Interviewer: The target is a SnoaL-like domain-containing protein, or possibly one domain of it, and the binder is a nanobody.

Target: MTLNTPKTWDELPPTITTYLTAHEAKDAATAITVFAPDAVVTDEGHTYRGHDSISDWLCNAASEFSFTTEFVGATTPEAGGVDVVQHLEGDFPGGTADLHFRFTLDGALITRLVIEP

Starting nanobody: QVQLVESGGGLVQPGGSLRLSCAASGFSLLLADMYWVRQAPGKGPEWLSHMKAITDTTKYTDSVKGRFTISRDNAKNTLYLQMNSLKPDDTAVYYCVALSLGHPLRLYWGQGTQVTVSS

In silico complex, binder last:
Amino acid sequence: MTLNTPKTWDELPPTITTYLTAHEAKDAATAITVFAPDAVVTDEGHTYRGHDSISDWLCNAASEFSFTTEFVGATTPEAGGVDVVQHLEGDFPGGTADLHFRFTLDGALITRLVIEP
Amino acid sequence: QVQLVESGGGLVQPGGSLRLSCAASGFSLLLADMYWVRQAPGKGPEWLSHMKAITDTTKYTDSVKGRFTISRDNAKNTLYLQMNSLKPDDTAVYYCVALSLGHPLRLYWGQGTQVTVSS
């Protein structure tokens, strides 16, 4: 039984590593290129549909906290897609958190991204 | 729109109990780190208790440990603070606070509810 086997960074689709790297660098221009035109992002229950909404989301996401992000691992759930776990550590209350980035791809493009703990 | 609305505050005698409620809307409180924070007159904020997203792991500051209990009801999307053995030093405005773990990391504060412990 190999379902949900951990994957390394080098085993991730380039689409996903491009997104994660661009997002961490606050490079919205690069980040938007990996989304399908009708892609949907759900972040903390709030939904952003299509390039205009997602681009606004990418550009306006100023954090009031300083933190680092570290890749922990990724899995391929039975339902499909890729589930990436990143560890956050910083000056926010509690100091640490783990976040799931659940990607659905169609070819080289993200069609759905869900971000949640 | 994210909203947090506290209720259940009031006047209570020393040794009494109160249960505070925090109704959340615009997000699932299971998906956020949740806190109770109080601010007494002339003092800075005191972070009393928190409940971690997903795992329900809880922590308490020493001043309330054993007397206060944080809990939640997922069906009602409501966070609670059960306060027992209340003391005059517990008099404060009590706030429900959510740490959004999304993009961006952000705090959301309720309006607060007054608790007054007086004989």

What is the site like?

Designer: Numbering sequentially along each chain, the target offers hydrophobic side chains such as W57, F67, L88, F92 and F101, with loops around E44, S63 and P93, and P117 at the chain's end. The nanobody's CDR3 makes most of the contacts. All structures and outcomes here are computed, with a model judging each interface, and nothing is measured.

Interviewer: Each mutant is compared with the best design so far, the parent. What about K52S, in CDR2?

Designer: K52 hydrogen-bonds to the backbone of target T96. The mutant ranks far lower and has no reliable pose. Serine is probably too short to reach that backbone.

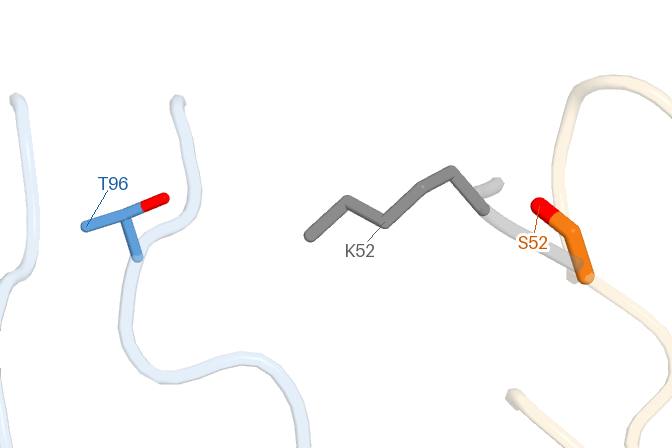
K52S near target T96, with the old side chain gray, the new one orange and target residues blue. The close-ups each come from a single predicted structure, whose polar contacts are dashed; the text goes by what most predictions agree on, which may be fewer bonds.

Interviewer: And L99I, in CDR3?

Designer: The binder's L99 rests against target F92 and P93. With isoleucine, predicted binding is much weaker, and the model cannot place the nanobody with confidence. Both residues are hydrophobic, so branching nearer the backbone may be what spoils the fit.

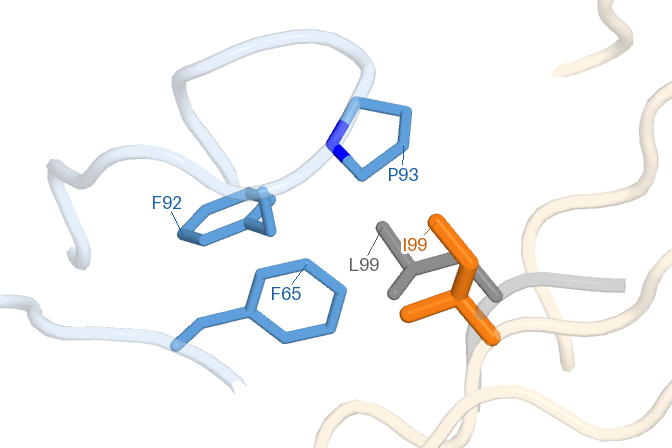
L99I with target F65, F92 and P93.

Interviewer: What if that same leucine takes a charge, L99R?

Designer: That ranks far lower, also without a dependable pose. A long, charged side chain presumably suits this nonpolar patch poorly.

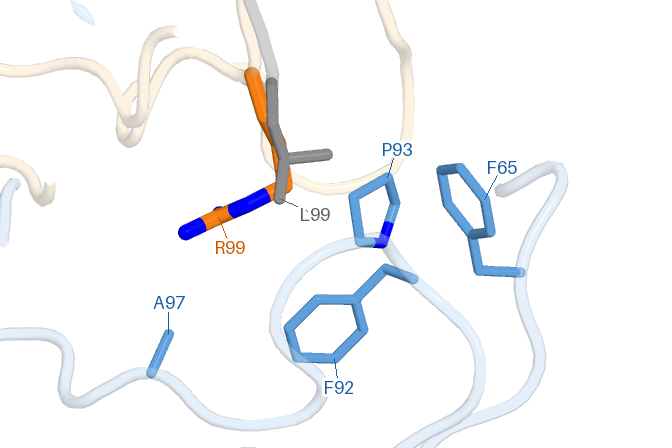
L99R, laid onto the parent's pose, with target F65, F92, P93 and A97.

Interviewer: How does K52H/L101I fare?

Designer: Besides K52's bond to T96, this involves the binder's L101, which touches target A97 and P117 and bonds to E44 through its backbone. The mutant is expected to be a much weaker binder, and its placement is uncertain. Either edit could be responsible.

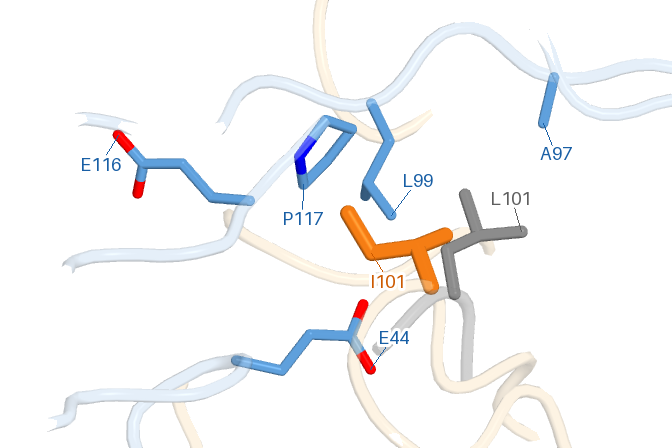
L101I with target E44, A97 and P117.

Interviewer: What does R106A do?

Designer: R106 only grazes target E64 and F65. The ranking is about the same, so the parent stays. Alanine still brushes F65 and some neighboring contacts shift, suggesting that the arginine contributes little.

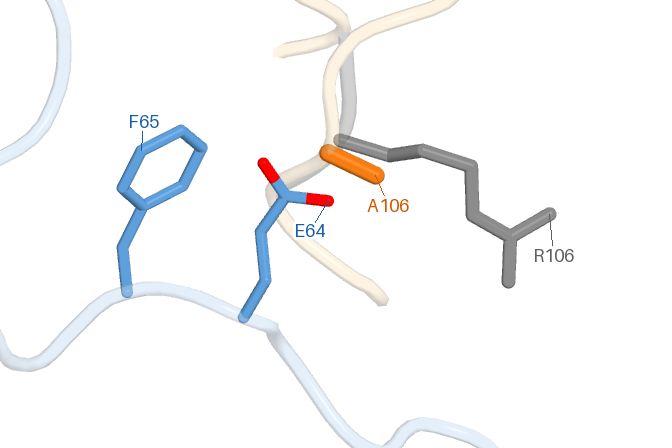
R106A with target E64 and F65.

Interviewer: And H103V?

Designer: H103 hydrogen-bonds to target H23, lies against H23, W57 and A61, and bonds through its backbone to D43 and W57. The mutant ranks higher and becomes the parent. Valine keeps those backbone bonds and nestles against target H23, F101 and I115, although the bonds from binder K52 and G102 drop out. A compact nonpolar group seems to suit this largely hydrophobic pocket.

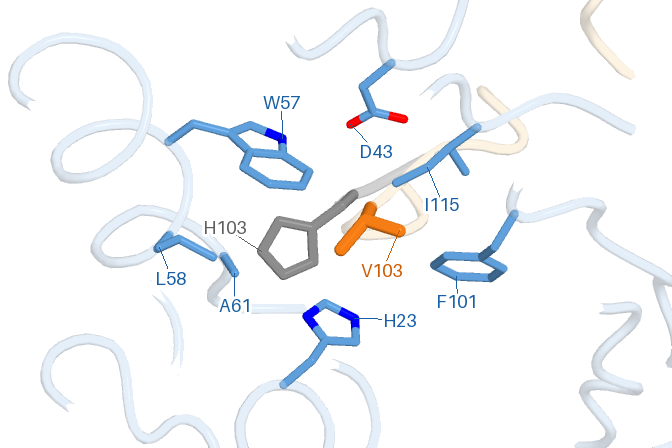
H103V with target H23, W57, F101 and I115.

Interviewer: What about its neighbor, P104M?

Designer: P104 sits against the target's loop from A61 to S63. This mutant is expected to be a much stronger binder, so the edit is carried forward. Methionine contacts target E44 and A61, and its backbone bonds to E44 and S63. Elsewhere, binder K52 regains T96 and Y35 bonds to G94, while L101 loses its bond to E44. Proline has no backbone NH, so supplying one and loosening the loop may matter as much as the new side chain.

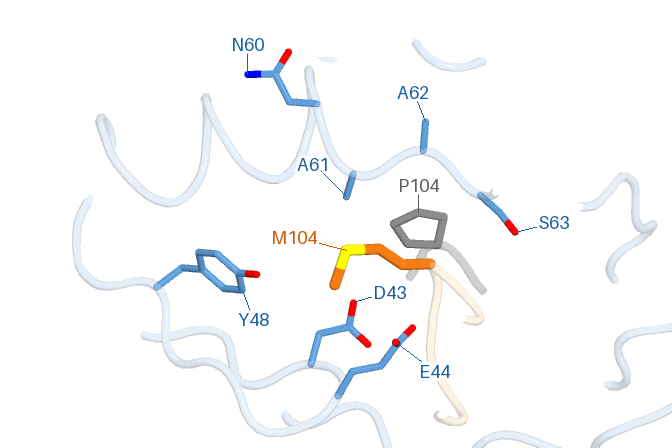
P104M with target E44, A61, A62 and S63.

Interviewer: What happens with L101G?

Designer: In this parent, the binder's L101 leans on target P117. The mutant falls far down the ranking. Glycine only skims P117 and its surroundings, and binder V103 loses a backbone bond to E44. The leucine probably both covers the target and steadies the loop.

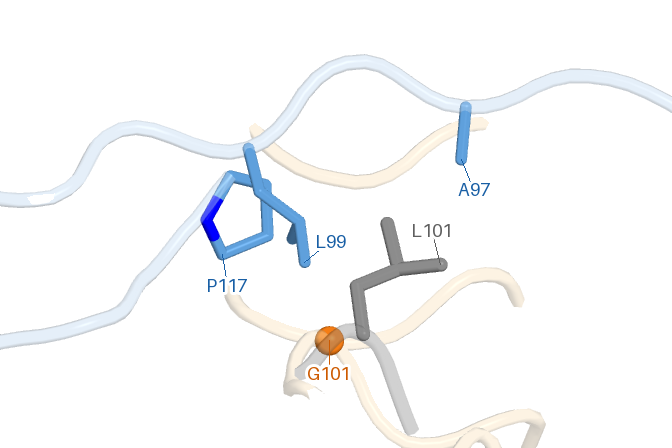
L101G with target A97, L99 and P117.

Interviewer: And G102V?

Designer: G102 makes a backbone hydrogen bond to target E44. Valine here is expected to give a far weaker binder, and no convincing pose emerges. There may be no room for it, or the turn may need a backbone shape that glycine adopts more easily.

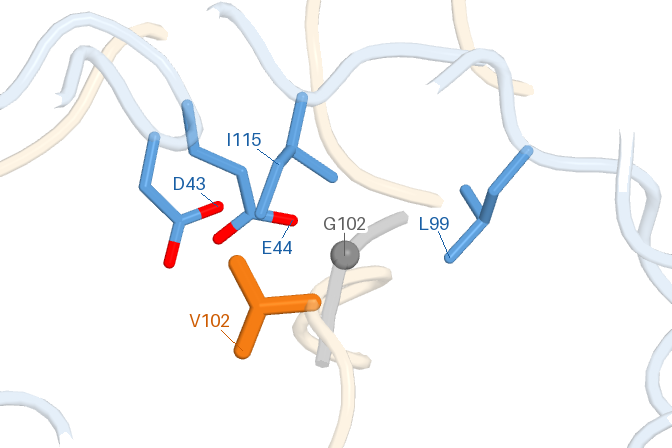
G102V with target D43, E44, L99 and I115.

Interviewer: How about S100R/R106N?

Designer: S100 touches and hydrogen-bonds to target E44, and R106 now bonds to E44 through its backbone. The pair ranks higher and joins the parent. R100 lies along E44 and bonds to its backbone, while N106 keeps the backbone bond and adds one from its side chain. Binder V103 loses its own bond to E44. A better polar fit around that glutamate is a plausible reason, but neither edit can be credited alone.

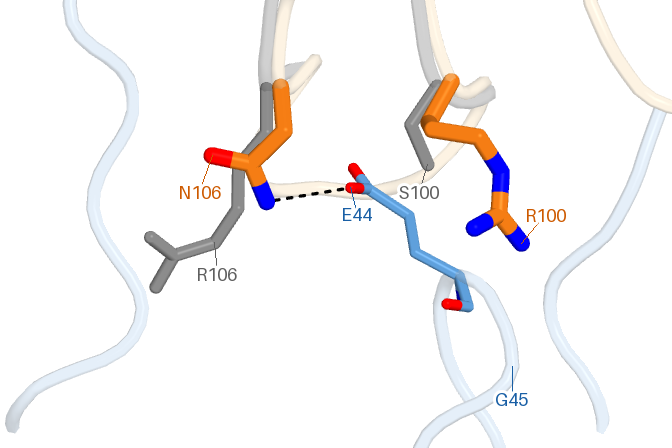
S100R/R106N with target E44 and G45.

Interviewer: What about M104R/L105F?

Designer: M104 contacts target E44, A61 and A62, and L105 fits against F67, L88 and F92. This mutant is expected to be a weaker binder. Arginine bonds to the backbone of target N60 but gives up packing against E44 and A62. Phenylalanine additionally reaches target F65, A97 and L99, while binder G102 loses its bond to E44. The bulkier pair may displace the loop, though their effects cannot be separated.

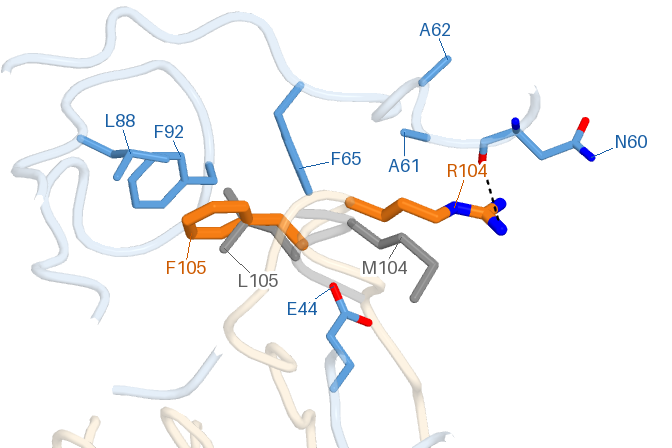
M104R/L105F with target E44, N60, F65, L88 and F92.

Interviewer: And L107F?

Designer: L107 spans target F65 and P93. The mutant ranks lower. Phenylalanine keeps F65 but loses P93, so the flat ring seems less able to meet both.

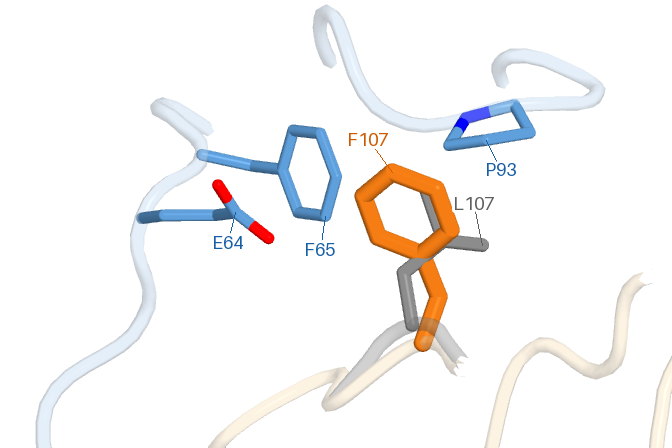
L107F with target E64, F65 and P93.

Interviewer: What does L105Y do?

Designer: It replaces the leucine that meets target F67, L88 and F92 and bonds to E44 through its backbone. The mutant ranks far lower, with no trustworthy pose. Tyrosine probably crowds the pocket or buries its hydroxyl without a partner.

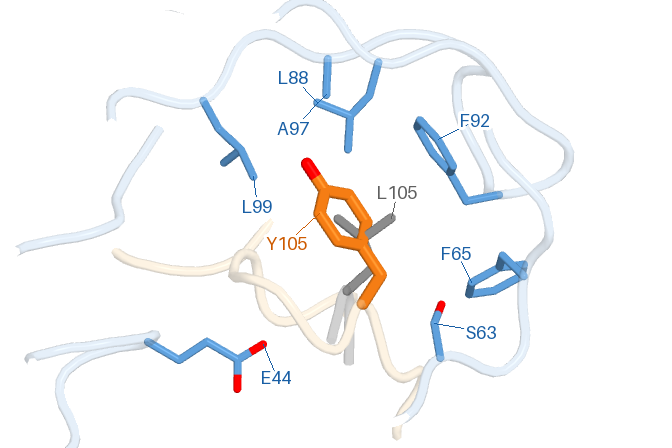
L105Y with target F65, L88, F92 and L99.

Interviewer: Over in CDR1, what about L31S?

Designer: L31 rests on target P117. Predicted binding is essentially unchanged, and the parent stays. Serine hardly reaches P117, but binder A53, I54 and L101 also cover it, which may make the leucine dispensable.

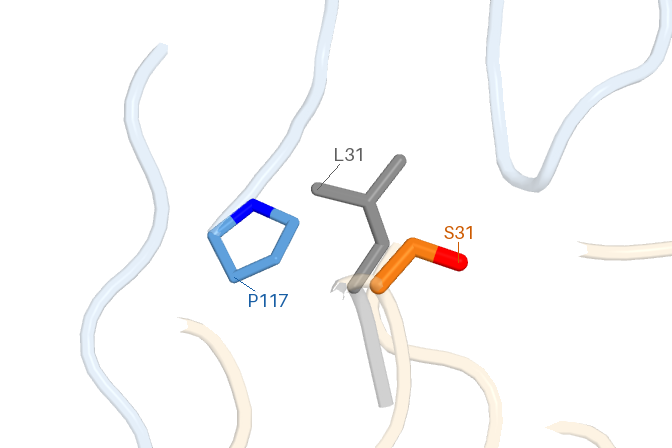
L31S with target P117.

Interviewer: And Y35L?

Designer: Y35 lies against target P93 and hydrogen-bonds to the backbone of P93 and G94. The mutant ranks about level with the parent and is not kept. Leucine retains the packing without those bonds, so they appear to add little.

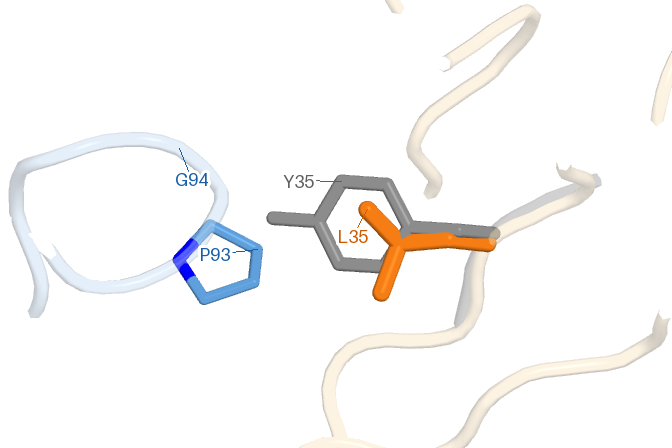
Y35L with target P93 and G94.

Interviewer: How does R100K compare?

Designer: R100 lies along target E44 and bonds to its backbone. The ranking hardly moves, so arginine stays. Lysine makes the same contacts, suggesting that either long, basic side chain will serve.

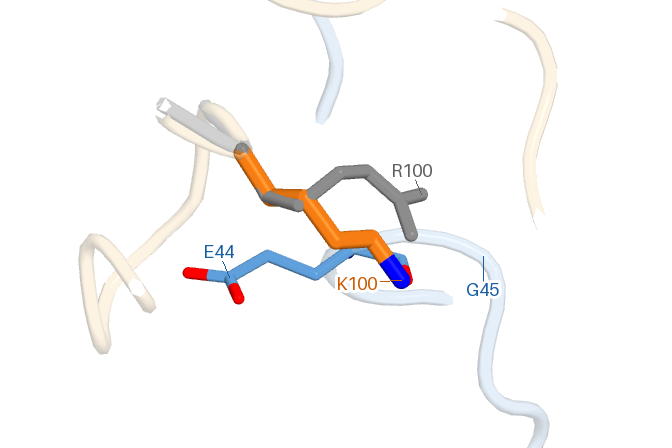
R100K with target E44 and G45.

Interviewer: What about Y35G?

Designer: That removes the whole side chain facing target P93 and G94. The result is again about even, leaving the parent in place. Glycine has no lasting contact with the target, so even the packing here seems optional, perhaps because binder W47 and L107 also meet P93.

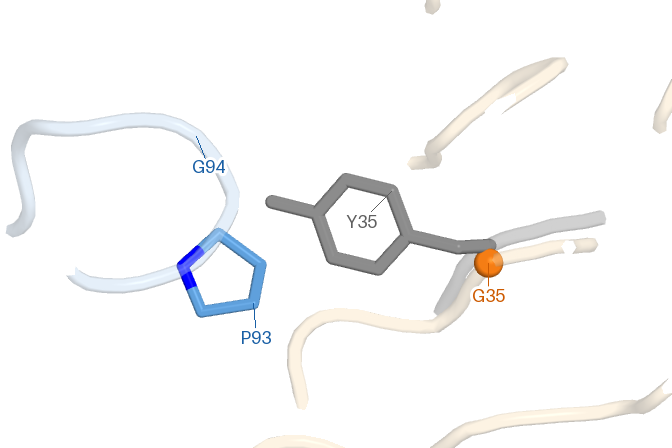
Y35G with target P93 and G94.

Interviewer: And V103Y?

Designer: V103 now nestles against target D43, W57 and F101, with a backbone bond to D43. The mutant is expected to be a much weaker binder. Tyrosine keeps that bond but lies against H23 and F67 instead, and binder G102 loses its bond to E44. Since valine also outranks histidine, the pocket probably prefers something small and nonpolar to a polar ring.

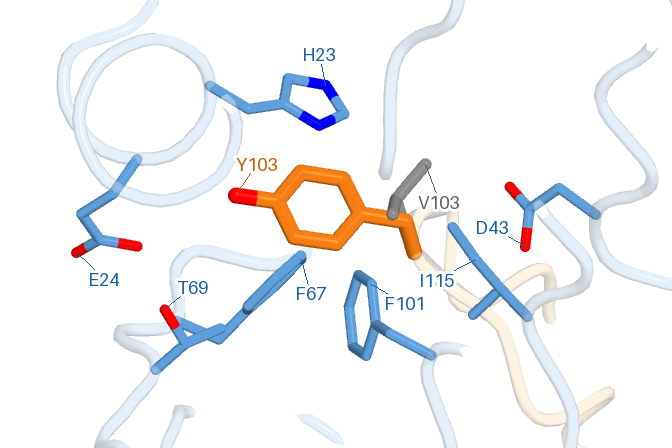
V103Y with target H23, D43, F67 and F101.

Interviewer: What about L99E?

Designer: The binder's L99 is still against target F92. Glutamate ranks far lower, and the model finds no secure pose. Burying a charge there is probably costly, and with isoleucine and arginine also faring badly, both shape and nonpolar character seem to matter.

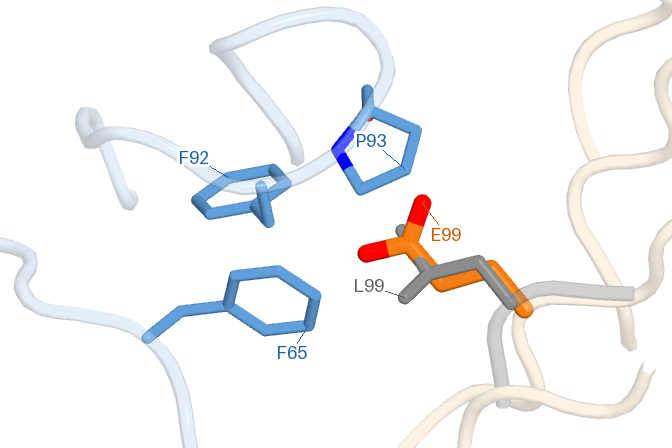
L99E, laid onto the parent's pose, with target F65, F92 and P93.

Interviewer: Which design comes out best overall?

Designer: The one carrying S100R/H103V/P104M/R106N. It ranks far higher than the start, and its predicted interface is confident.

Its sequence: QVQLVESGGGLVQPGGSLRLSCAASGFSLLLADMYWVRQAPGKGPEWLSHMKAITDTTKYTDSVKGRFTISRDNAKNTLYLQMNSLKPDDTAVYYCVALRLGVMLNLYWGQGTQVTVSS

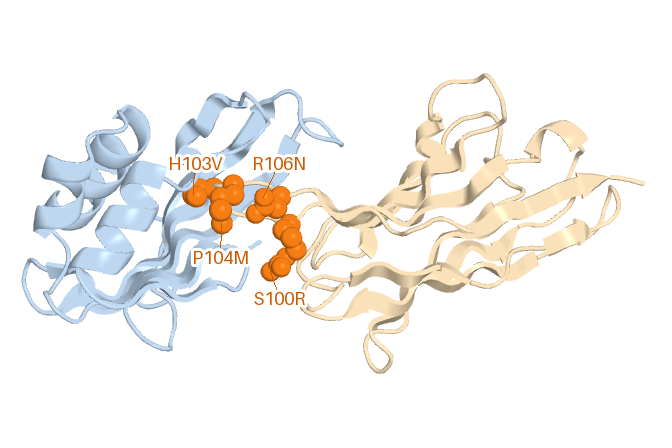
The whole final complex, with the target pale blue, the binder pale orange and side chains that differ from the start as orange spheres.

Interviewer: So what does this target want from a binder?

Designer: The predictions favor a CDR3 that bonds through its backbone to target D43, E44 and S63 while fitting modest nonpolar side chains into the site. On the binder, that means leucine at 99, 101, 105 and 107, glycine at 102, valine at 103, and methionine rather than proline at 104. Around target E44, they favor arginine or lysine at binder 100 together with asparagine at 106. In CDR2, they favor keeping K52 within reach of target T96, whereas the binder's positions 31 and 35 tolerate smaller residues.

They argue against charge or isoleucine at binder 99, stripping the side chain from 101, valine at 102, and large aromatic rings at 103, 105 or 107. Here, a close fit appears to count for more than added bulk.